The starting design was an 80-residue minibinder that lay with its third and fourth helices against a glutaredoxin family protein from Actinomycetes. None of these binders was made or assayed, so structures and outcomes alike are predictions.

Target sequence: METERNMTGTSVWTERARVVMLGKPGCHLCEEAWSVITRVTDELGVDRAERSLDEVSEAEREEYWDKIPVTFVDGRRHDFWRVSEERLRSALSS

Starting binder sequence: SVYEEFLELARRNPPMLKHAEKAVERFKRAARSHDYRALQEAVQEFKSKFRQNAGKLSKRARDEFRSSIHSIIDSFLANR

Structure prediction before any mutation:
Amino acid sequence: METERNMTGTSVWTERARVVMLGKPGCHLCEEAWSVITRVTDELGVDRAERSLDEVSEAEREEYWDKIPVTFVDGRRHDFWRVSEERLRSALSS
Amino acid sequence: SVYEEFLELARRNPPMLKHAEKAVERFKRAARSHDYRALQEAVQEFKSKFRQNAGKLSKRARDEFRSSIHSIIDSFLANR
């Protein structure tokens, strides 16, 4: 699974939706972040998607293993570990 | 403690010992001051040294270090 880059220099899968979360199964912090993402994206009527660390390239796993959950907004890295509801709403409104 | 477990792992893997000792000082300082950014920076510094030394570690040891780092992050975030 080779990495393709978008215009921002991040991987193509980061643009599958307006908000993409990179996490892994059984990750408690990922569940917390996903709850916030779900709430905000439902509120604003925008799409979201999830990606697993198991589904990305080895280079991507090496880049992100210590940062999950990682949140991307419009193909750009937004936050890692936690996501602020207020900051996420702001990013999606611009 | 999550720090003692991390250091014990490092003692079993000598190439990492001094880097783990330095990292724990920074992890504890970040935790005491509730400094999210300081923890981010400390983890990145440790990760840099971990990457440099990965070839001296078994696969199991590398997995254990990653798991231990996750435990430290989880502990930090639970304490707010």
């Amino acid at each position: 699974m080779e990495t393709e880059r978008n215009m921002t220099g991040t991987s193509v899968w980061t643009e599958r939706a307006r908000v993409v979360m990179l996490g892994k199964p059984g990750c408690h912090l990922c569940e917390e972040a996903w709850s916030v993402i779900t709430r905000v994206t439902d509120e604003l009527g925008v799409d979201r998607a999830e990606r697993s660390l198991d589904e990305v390239s080895e280079a991507e796993r090496e880049e992100y293993w210590d940062k999950i959950p990682v949140t991307f907004v419009d193909g750009r890295r937004h936050d890692f570990w936690r996501v602020s509801e207020e900051r996420l709403r702001s990013a999606l409104s611009s | 403690s999550v720090y003692e477990e991390f250091l014990e792992l490092a003692r079993r893997n000598p190439p990492m010992l001094k880097h783990a000792e330095k990292a724990v000082e920074r992890f504890k300082r970040a935790a005491r001051s509730h400094d999210y950014r300081a923890l981010q920076e400390a983890v990145q510094e440790f990760k840099s040294k971990f990457r440099q030394n990965a070839g001296k570690l078994s696969k199991r040891a590398r997995d254990e270090f990653r798991s231990s780092i996750h435990s430290i992050i989880d502990s930090f975030l639970a304490n707010r």

The binder's helices gathered around two loop tryptophans of the target. Binder residues Tyr36, Leu39, Gln40, Val43, Ile73 and Leu77 surrounded Trp81, while Lys47, Phe50, Arg66 and Ile69 lay against Trp65. Salt bridges joined binder Lys47 to target Asp66 and binder Arg51 to target Glu62. Each mutant was built on, and compared with, the best design up to that point, called the baseline.

## Mutant 1: L77V

With L77V in helix 4, computed binding went up. Leucine had touched the target's Leu29, Trp81 and Arg82, with a backbone hydrogen bond to Arg82, whereas valine kept only Leu29. Binder Tyr36 gained contact with target Arg82, and binder Arg51 stopped resting against target Glu62. The shorter side chain may have fitted more easily, though the contacts gave no clear explanation. L77V was carried forward.

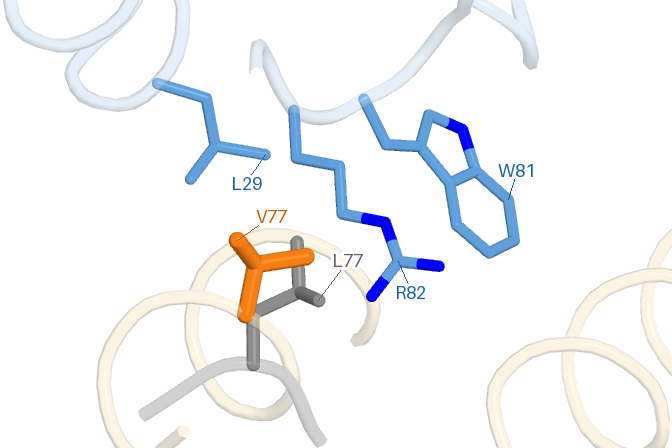
L77V is shown with the old side chain in gray, the new one in orange, and target Leu29, Trp81 and Arg82 in blue. Dashes in these pictures mark polar contacts in a single prediction; a bond that most other predictions lack is treated as absent in the text.

## Mutant 2: R66L, H70F, D74N

Combining R66L, H70F and D74N in helix 4 sent computed binding sharply down. In the baseline, Arg66 lay against target Trp65, His70 hydrogen-bonded to that tryptophan's backbone and touched target Ile68, and Asp74 met target Leu29. The mutant could not be placed reliably on the target, and no single mutation could be blamed.

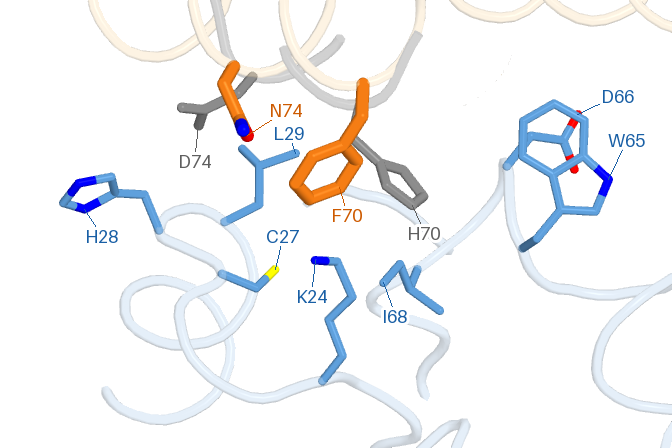
H70F and D74N are shown near target His28, Leu29, Trp65 and Ile68.

## Mutant 3: K47D

The helix 3 mutant K47D was expected to be a much weaker binder. Lys47 had hydrogen-bonded to the backbone of target Glu62 and Glu63, leaned on Trp65 and formed a salt bridge with Asp66, despite the target's Lys67 nearby. No dependable structure emerged for the mutant complex. Aspartate, short and negative, probably could neither replace those bonds nor sit comfortably among the target's acids.

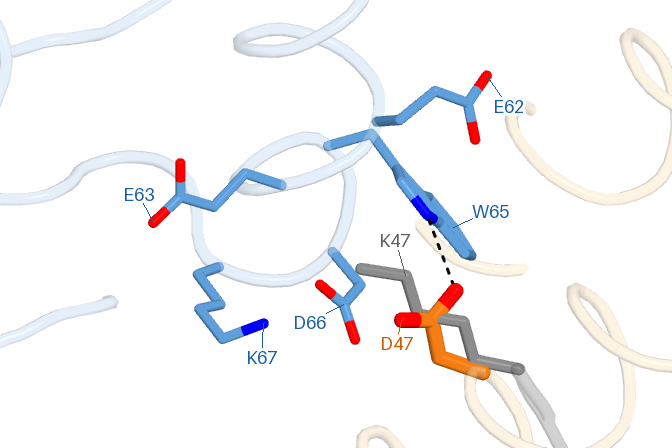
K47D is shown with target Glu62, Glu63, Trp65, Asp66 and Lys67.

## Mutant 4: F50I

Computed binding went down with F50I in helix 3. Both side chains touched target Trp65. Elsewhere, binder Lys47 gained packing against target Glu62, while binder Val43 lost target Trp81. Exchanging a flat ring for a side chain branched close to the backbone may have altered how the helix sat against the two tryptophans.

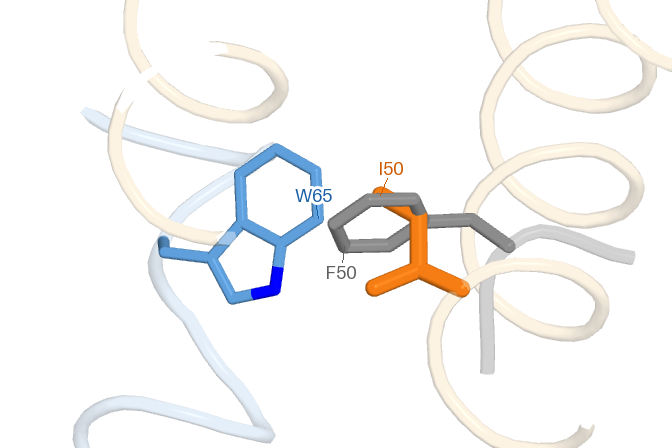
F50I is shown beside target Trp65.

## Mutant 5: R66F

R66F, in helix 4, produced a large fall in computed binding. Arginine had rested on target Trp65, but with phenylalanine the binder's placement was too uncertain to read contacts. An aromatic ring can pack well against tryptophan, yet this site may have needed arginine's flexible reach or its positive charge.

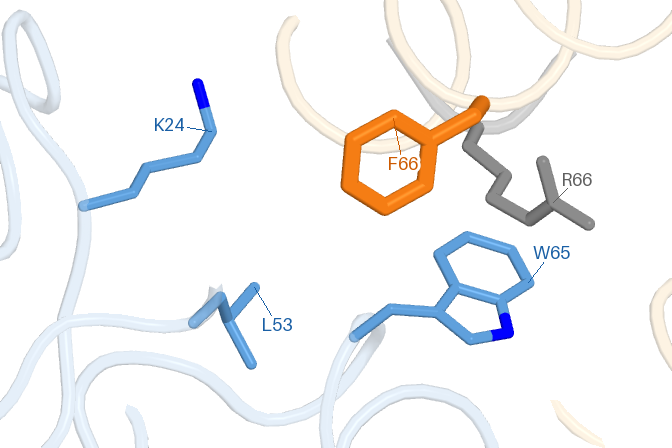
R66F is shown with target Lys24, Leu53 and Trp65.

## Mutant 6: V43A, Q44I, D74N

The mutant carrying V43A, Q44I and D74N was expected to be a far weaker binder. On helix 3, Val43 had contacted target Asp66 and Trp81, and Gln44 had only grazed Asp66 and Lys67. On helix 4, Asp74 had touched target Leu29. The new complex had no trustworthy arrangement. D74N had also appeared in mutant 2, but in neither case was its effect isolated.

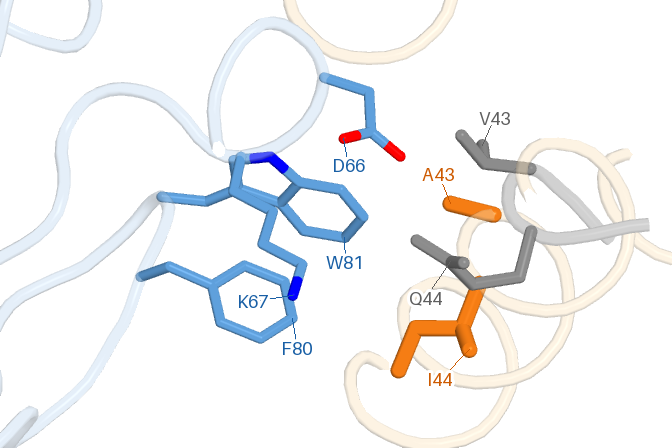
V43A and Q44I are shown with target Asp66, Lys67, Phe80 and Trp81.

## Mutant 7: Y36F

Y36F, in helix 3, left computed binding about the same. Either ring lay against target Trp81 and Arg82, although binder Val43 lost its contact with Trp81. The hydrogen bonds that Tyr36 made to the target backbone in the starting design were already absent from this baseline, which may explain why the hydroxyl was dispensable. Tyrosine stayed.

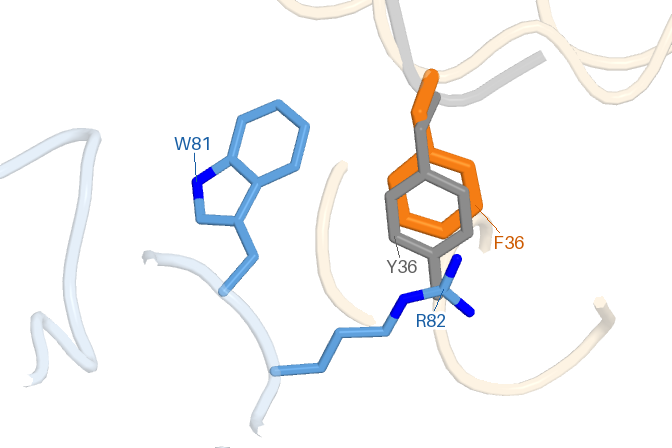
Y36F is shown next to target Trp81 and Arg82.

## Mutant 8: D74E

With D74E in helix 4, the design was expected to be a stronger binder. Aspartate and glutamate both touched target Leu29, so the contacts did not account for the gain. Glutamate carries the same charge one methylene farther out, and may have reached the target more comfortably. D74E joined L77V in the baseline.

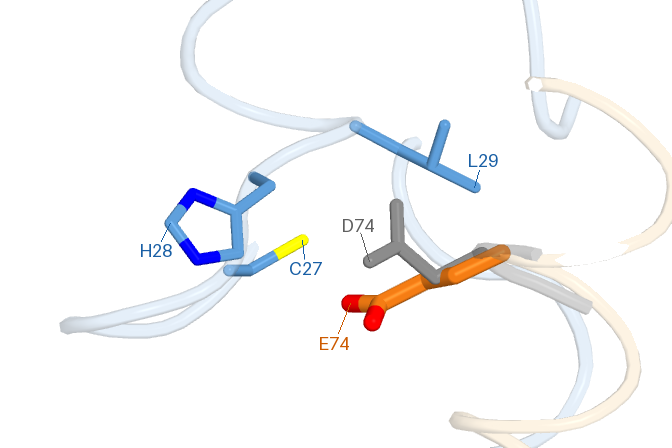
D74E is shown with target Cys27, His28 and Leu29.

## Mutant 9: Q40Y, I69V, E74F

Together, Q40Y, I69V and E74F brought computed binding down. On helix 3, Tyr40 kept glutamine's contacts with target Phe80 and Trp81 and added Lys67. On helix 4, Val69 still met target Trp65, Phe74 touched target His28 as well as Leu29, and Val77 gained target Arg82. Broader contact thus did not ensure a better prediction, and the cost could not be assigned to one mutation.

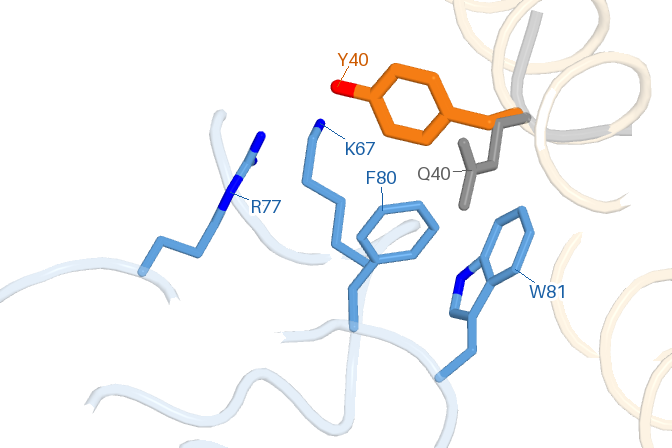
Q40Y is shown with target Lys67, Arg77, Phe80 and Trp81.

## Mutant 10: Y36E, L39F, F50L

Together, Y36E, L39F and F50L in helix 3 brought computed binding up. Glu36 still touched target Trp81 and now formed a salt bridge with Arg82. Phe39, like leucine before it, lay against Trp81, while Leu50 only brushed target Trp65. Binder Arg66 gained salt bridges to target Glu58 and Glu62, though it also approached the positive Arg61.

Better charge pairing and a broader surface against Trp81 were plausible contributors, but the mutations were not tried separately. All three entered the baseline.

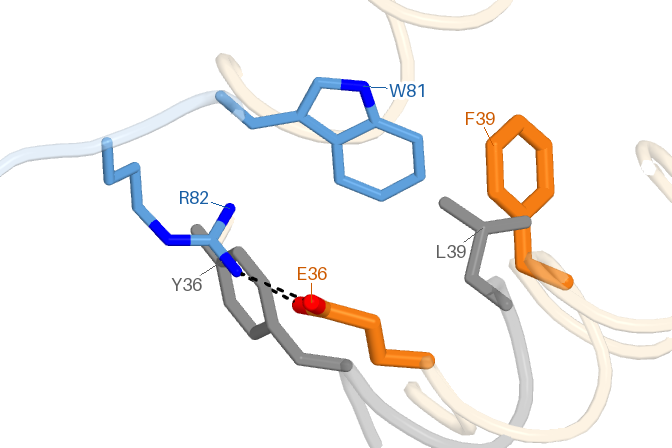
Y36E and L39F are shown beside target Trp81 and Arg82.

## Mutant 11: E74T

Computed binding was essentially unchanged by E74T in helix 4. In this baseline, Glu74 hydrogen-bonded to the backbone of target His28 and Leu29, besides resting against Leu29. Threonine kept only the packing, which suggested that those bonds were not essential when a small polar residue took the place. Glutamate was retained.

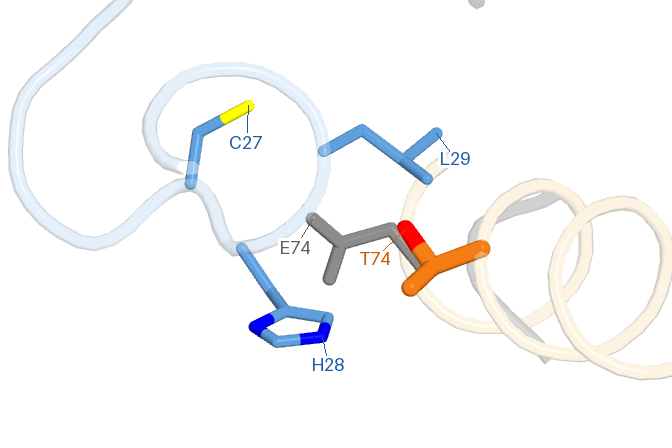
E74T is shown near target Cys27, His28 and Leu29.

## Mutant 12: I69A

The helix 4 mutant I69A was expected to bind about as well as the baseline. Alanine still reached target Trp65. The target's Arg82 lost its salt bridge with binder Glu36 but gained a hydrogen bond to the backbone of binder Val77. Isoleucine's extra bulk seemed to add little, and the baseline stood.

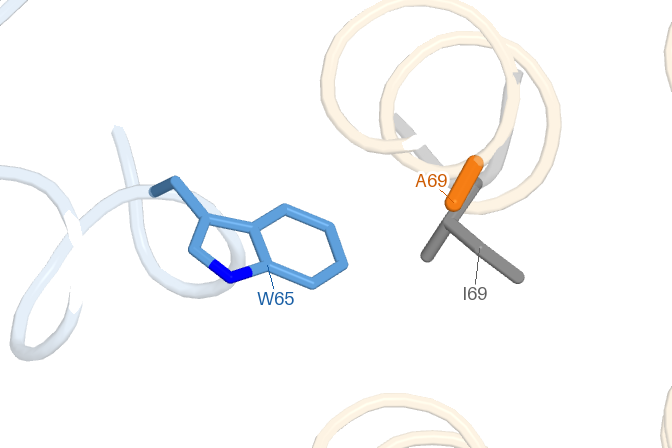
I69A is shown next to target Trp65.

## Mutant 13: K47H, R66Y, R80Q

With K47H, R66Y and R80Q, computed binding dropped steeply. His47 and Tyr66 both still touched target Trp65, but lysine's backbone hydrogen bonds disappeared, as did the salt bridges from these positions to target Asp66, Glu58 and Glu62. Gln80, at the binder's tail, removed a positive charge near target Arg82. Binder Val43 and Phe76 gained contact with Trp65 and Trp81 respectively, while His70 lost its bond to the backbone of target Ile68. The lost polar interactions probably outweighed any relief from repulsion, though each mutation's share was unknown.

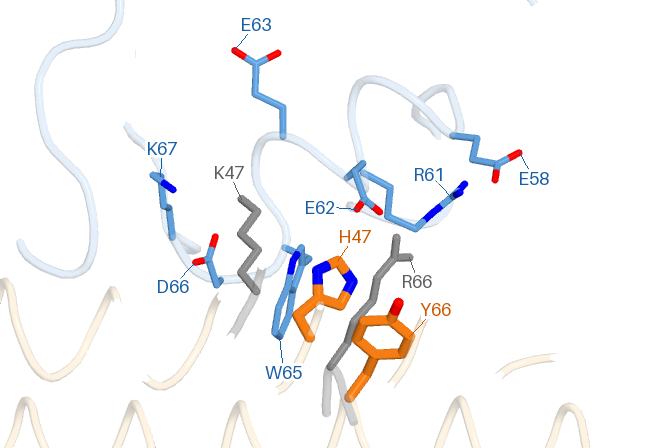
K47H and R66Y are shown with target Glu58, Glu62, Trp65 and Asp66.

## Mutant 14: K47F

K47F, in helix 3, was expected to give a much weaker binder. Phenylalanine preserved contact with target Trp65 but could not bond to the backbone of Glu62 and Glu63 or pair with Asp66. Binder Val43 and Gln44 also let go of Asp66, and binder Arg66 lost its bridge to target Glu58. Hydrophobic contact alone appeared unable to replace lysine's charged tip.

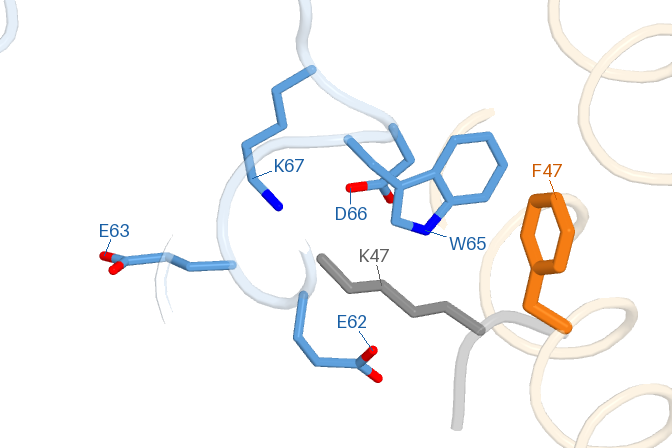
K47F is shown among target Glu62, Glu63, Trp65, Asp66 and Lys67.

## Mutant 15: E74I

E74I, in helix 4, lowered computed binding. Isoleucine stayed against target Leu29 but gave up the hydrogen bonds to the backbone of His28 and Leu29. Threonine had lost the same bonds without evident cost, so isoleucine's greater bulk or lack of a polar group was the likelier cause.

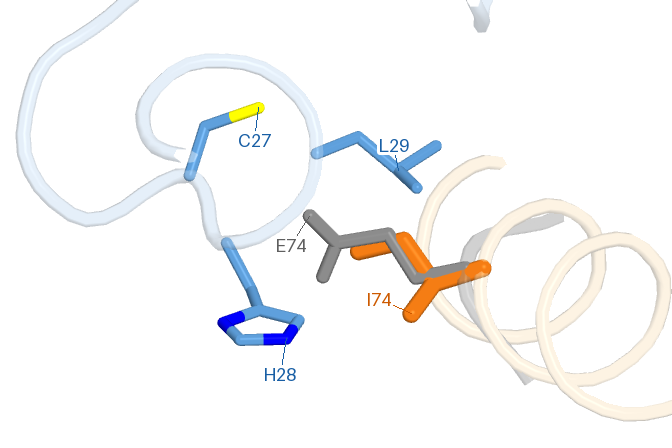
E74I is shown beside target Cys27, His28 and Leu29.

## Mutant 16: I73Y

A weaker binder was expected from I73Y in helix 4. Tyrosine kept isoleucine's contacts with target Asp66 and Trp81, added Leu29 and hydrogen-bonded to the backbone of Ile68. Binder Leu50 also settled against target Trp65. However, binder His70 lost its own bond to Ile68, Arg66 its bridge to target Glu58, and Val77 its contact with target Arg82. The larger ring seemed to make its contacts at its neighbors' expense.

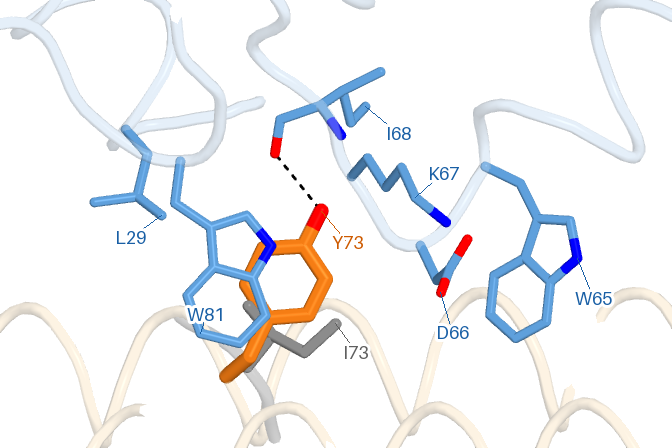
I73Y is shown with target Leu29, Asp66, Ile68 and Trp81.

## Mutant 17: K47Y

Computed binding went far down with K47Y in helix 3. Tyrosine touched target Trp65 and hydrogen-bonded to it and to Glu62, but lacked lysine's bond to the Glu63 backbone and its salt bridge to Asp66. Binder Val43 and Gln44 again lost Asp66, and binder Arg51 lost its bridge to Glu62. A neutral hydrogen-bond donor was apparently no substitute for a flexible, positive one.

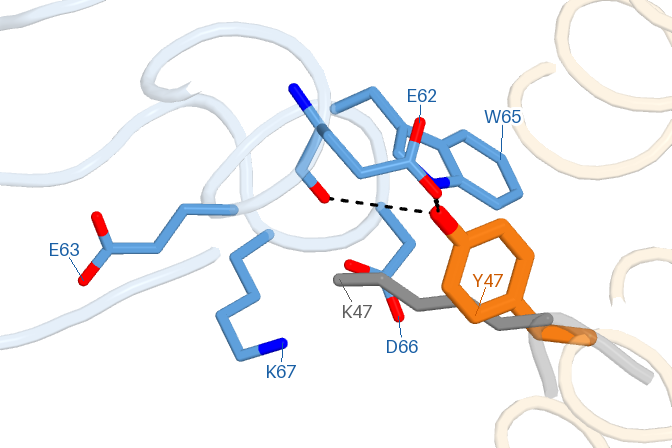
K47Y is shown near target Glu62, Glu63, Trp65 and Asp66.

## Mutant 18: E74Y

The helix 4 mutant E74Y was expected to be a weaker binder. The ring lay against target His28 and Leu29 without glutamate's hydrogen bonds to their backbone. Binder Arg66 lost its bridge to target Glu58, and binder His70 its bond to target Ile68. As with isoleucine, a bulky, largely nonpolar side chain seemed ill suited here.

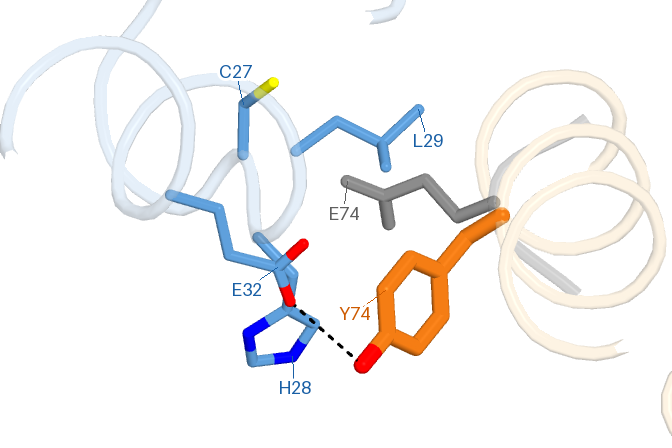
E74Y is shown with target Cys27, His28, Leu29 and Glu32.

## Mutant 19: I69M

With I69M in helix 4, computed binding held roughly steady. Methionine touched target Trp65, as isoleucine and alanine had, suggesting that this position accepted nonpolar side chains of quite different shapes. Isoleucine remained.

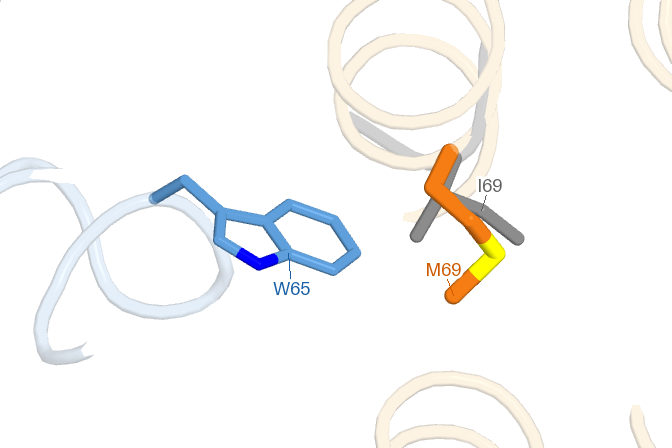
I69M is shown alongside target Trp65.

## The resulting design

The best design was mutant 10, which carried Y36E, L39F, F50L, D74E and L77V. It was expected to be a much stronger binder than the starting design, and its interface was modelled with confidence.

Final binder sequence: SVYEEFLELARRNPPMLKHAEKAVERFKRAARSHDERAFQEAVQEFKSKLRQNAGKLSKRARDEFRSSIHSIIESFVANR

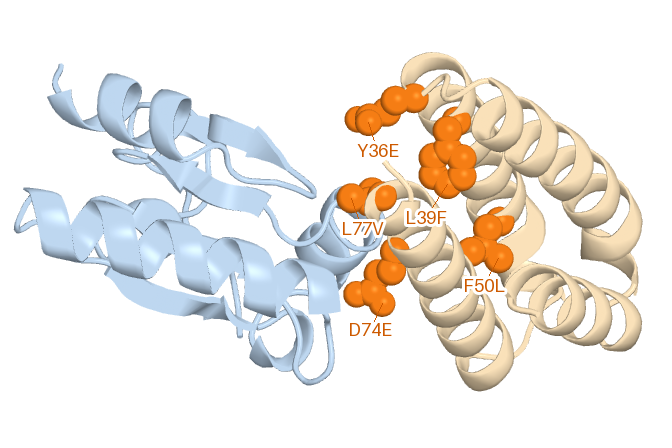
The whole final complex is shown with the target in pale blue, the binder in pale orange, and side chains that differ from the start as orange spheres.

The predictions favored long, positive side chains at binder positions 47 and 66, able to lie against target Trp65 while reaching the acids around it. Lys47 paired with target Asp66 and bonded to the backbone of Glu62 and Glu63, and Arg66 paired with target Glu58 and Glu62. Every mutant that replaced either showed a large loss of computed binding. Binder Gln44 and Arg51 extended this polar network to Asp66 and Glu62 respectively.

Around target Trp81, the favored design placed Phe39, Gln40 and the compact, nonpolar Ile73 and Val77, with Glu36 pairing with target Arg82. Valine did better than leucine at 77, and isoleucine better than tyrosine at 73, whereas Glu36, Phe39 and Leu50 were supported only as a set. Beside target His28 and Leu29, binder position 74 did best with glutamate or threonine, while position 69 tolerated alanine, isoleucine or methionine.

The changes to avoid, as far as the predictions went, were an acid or an aromatic ring at binder position 47, phenylalanine at 66, isoleucine at 50, tyrosine at 73, and bulky hydrophobic side chains at 74, even when they touched more of the target.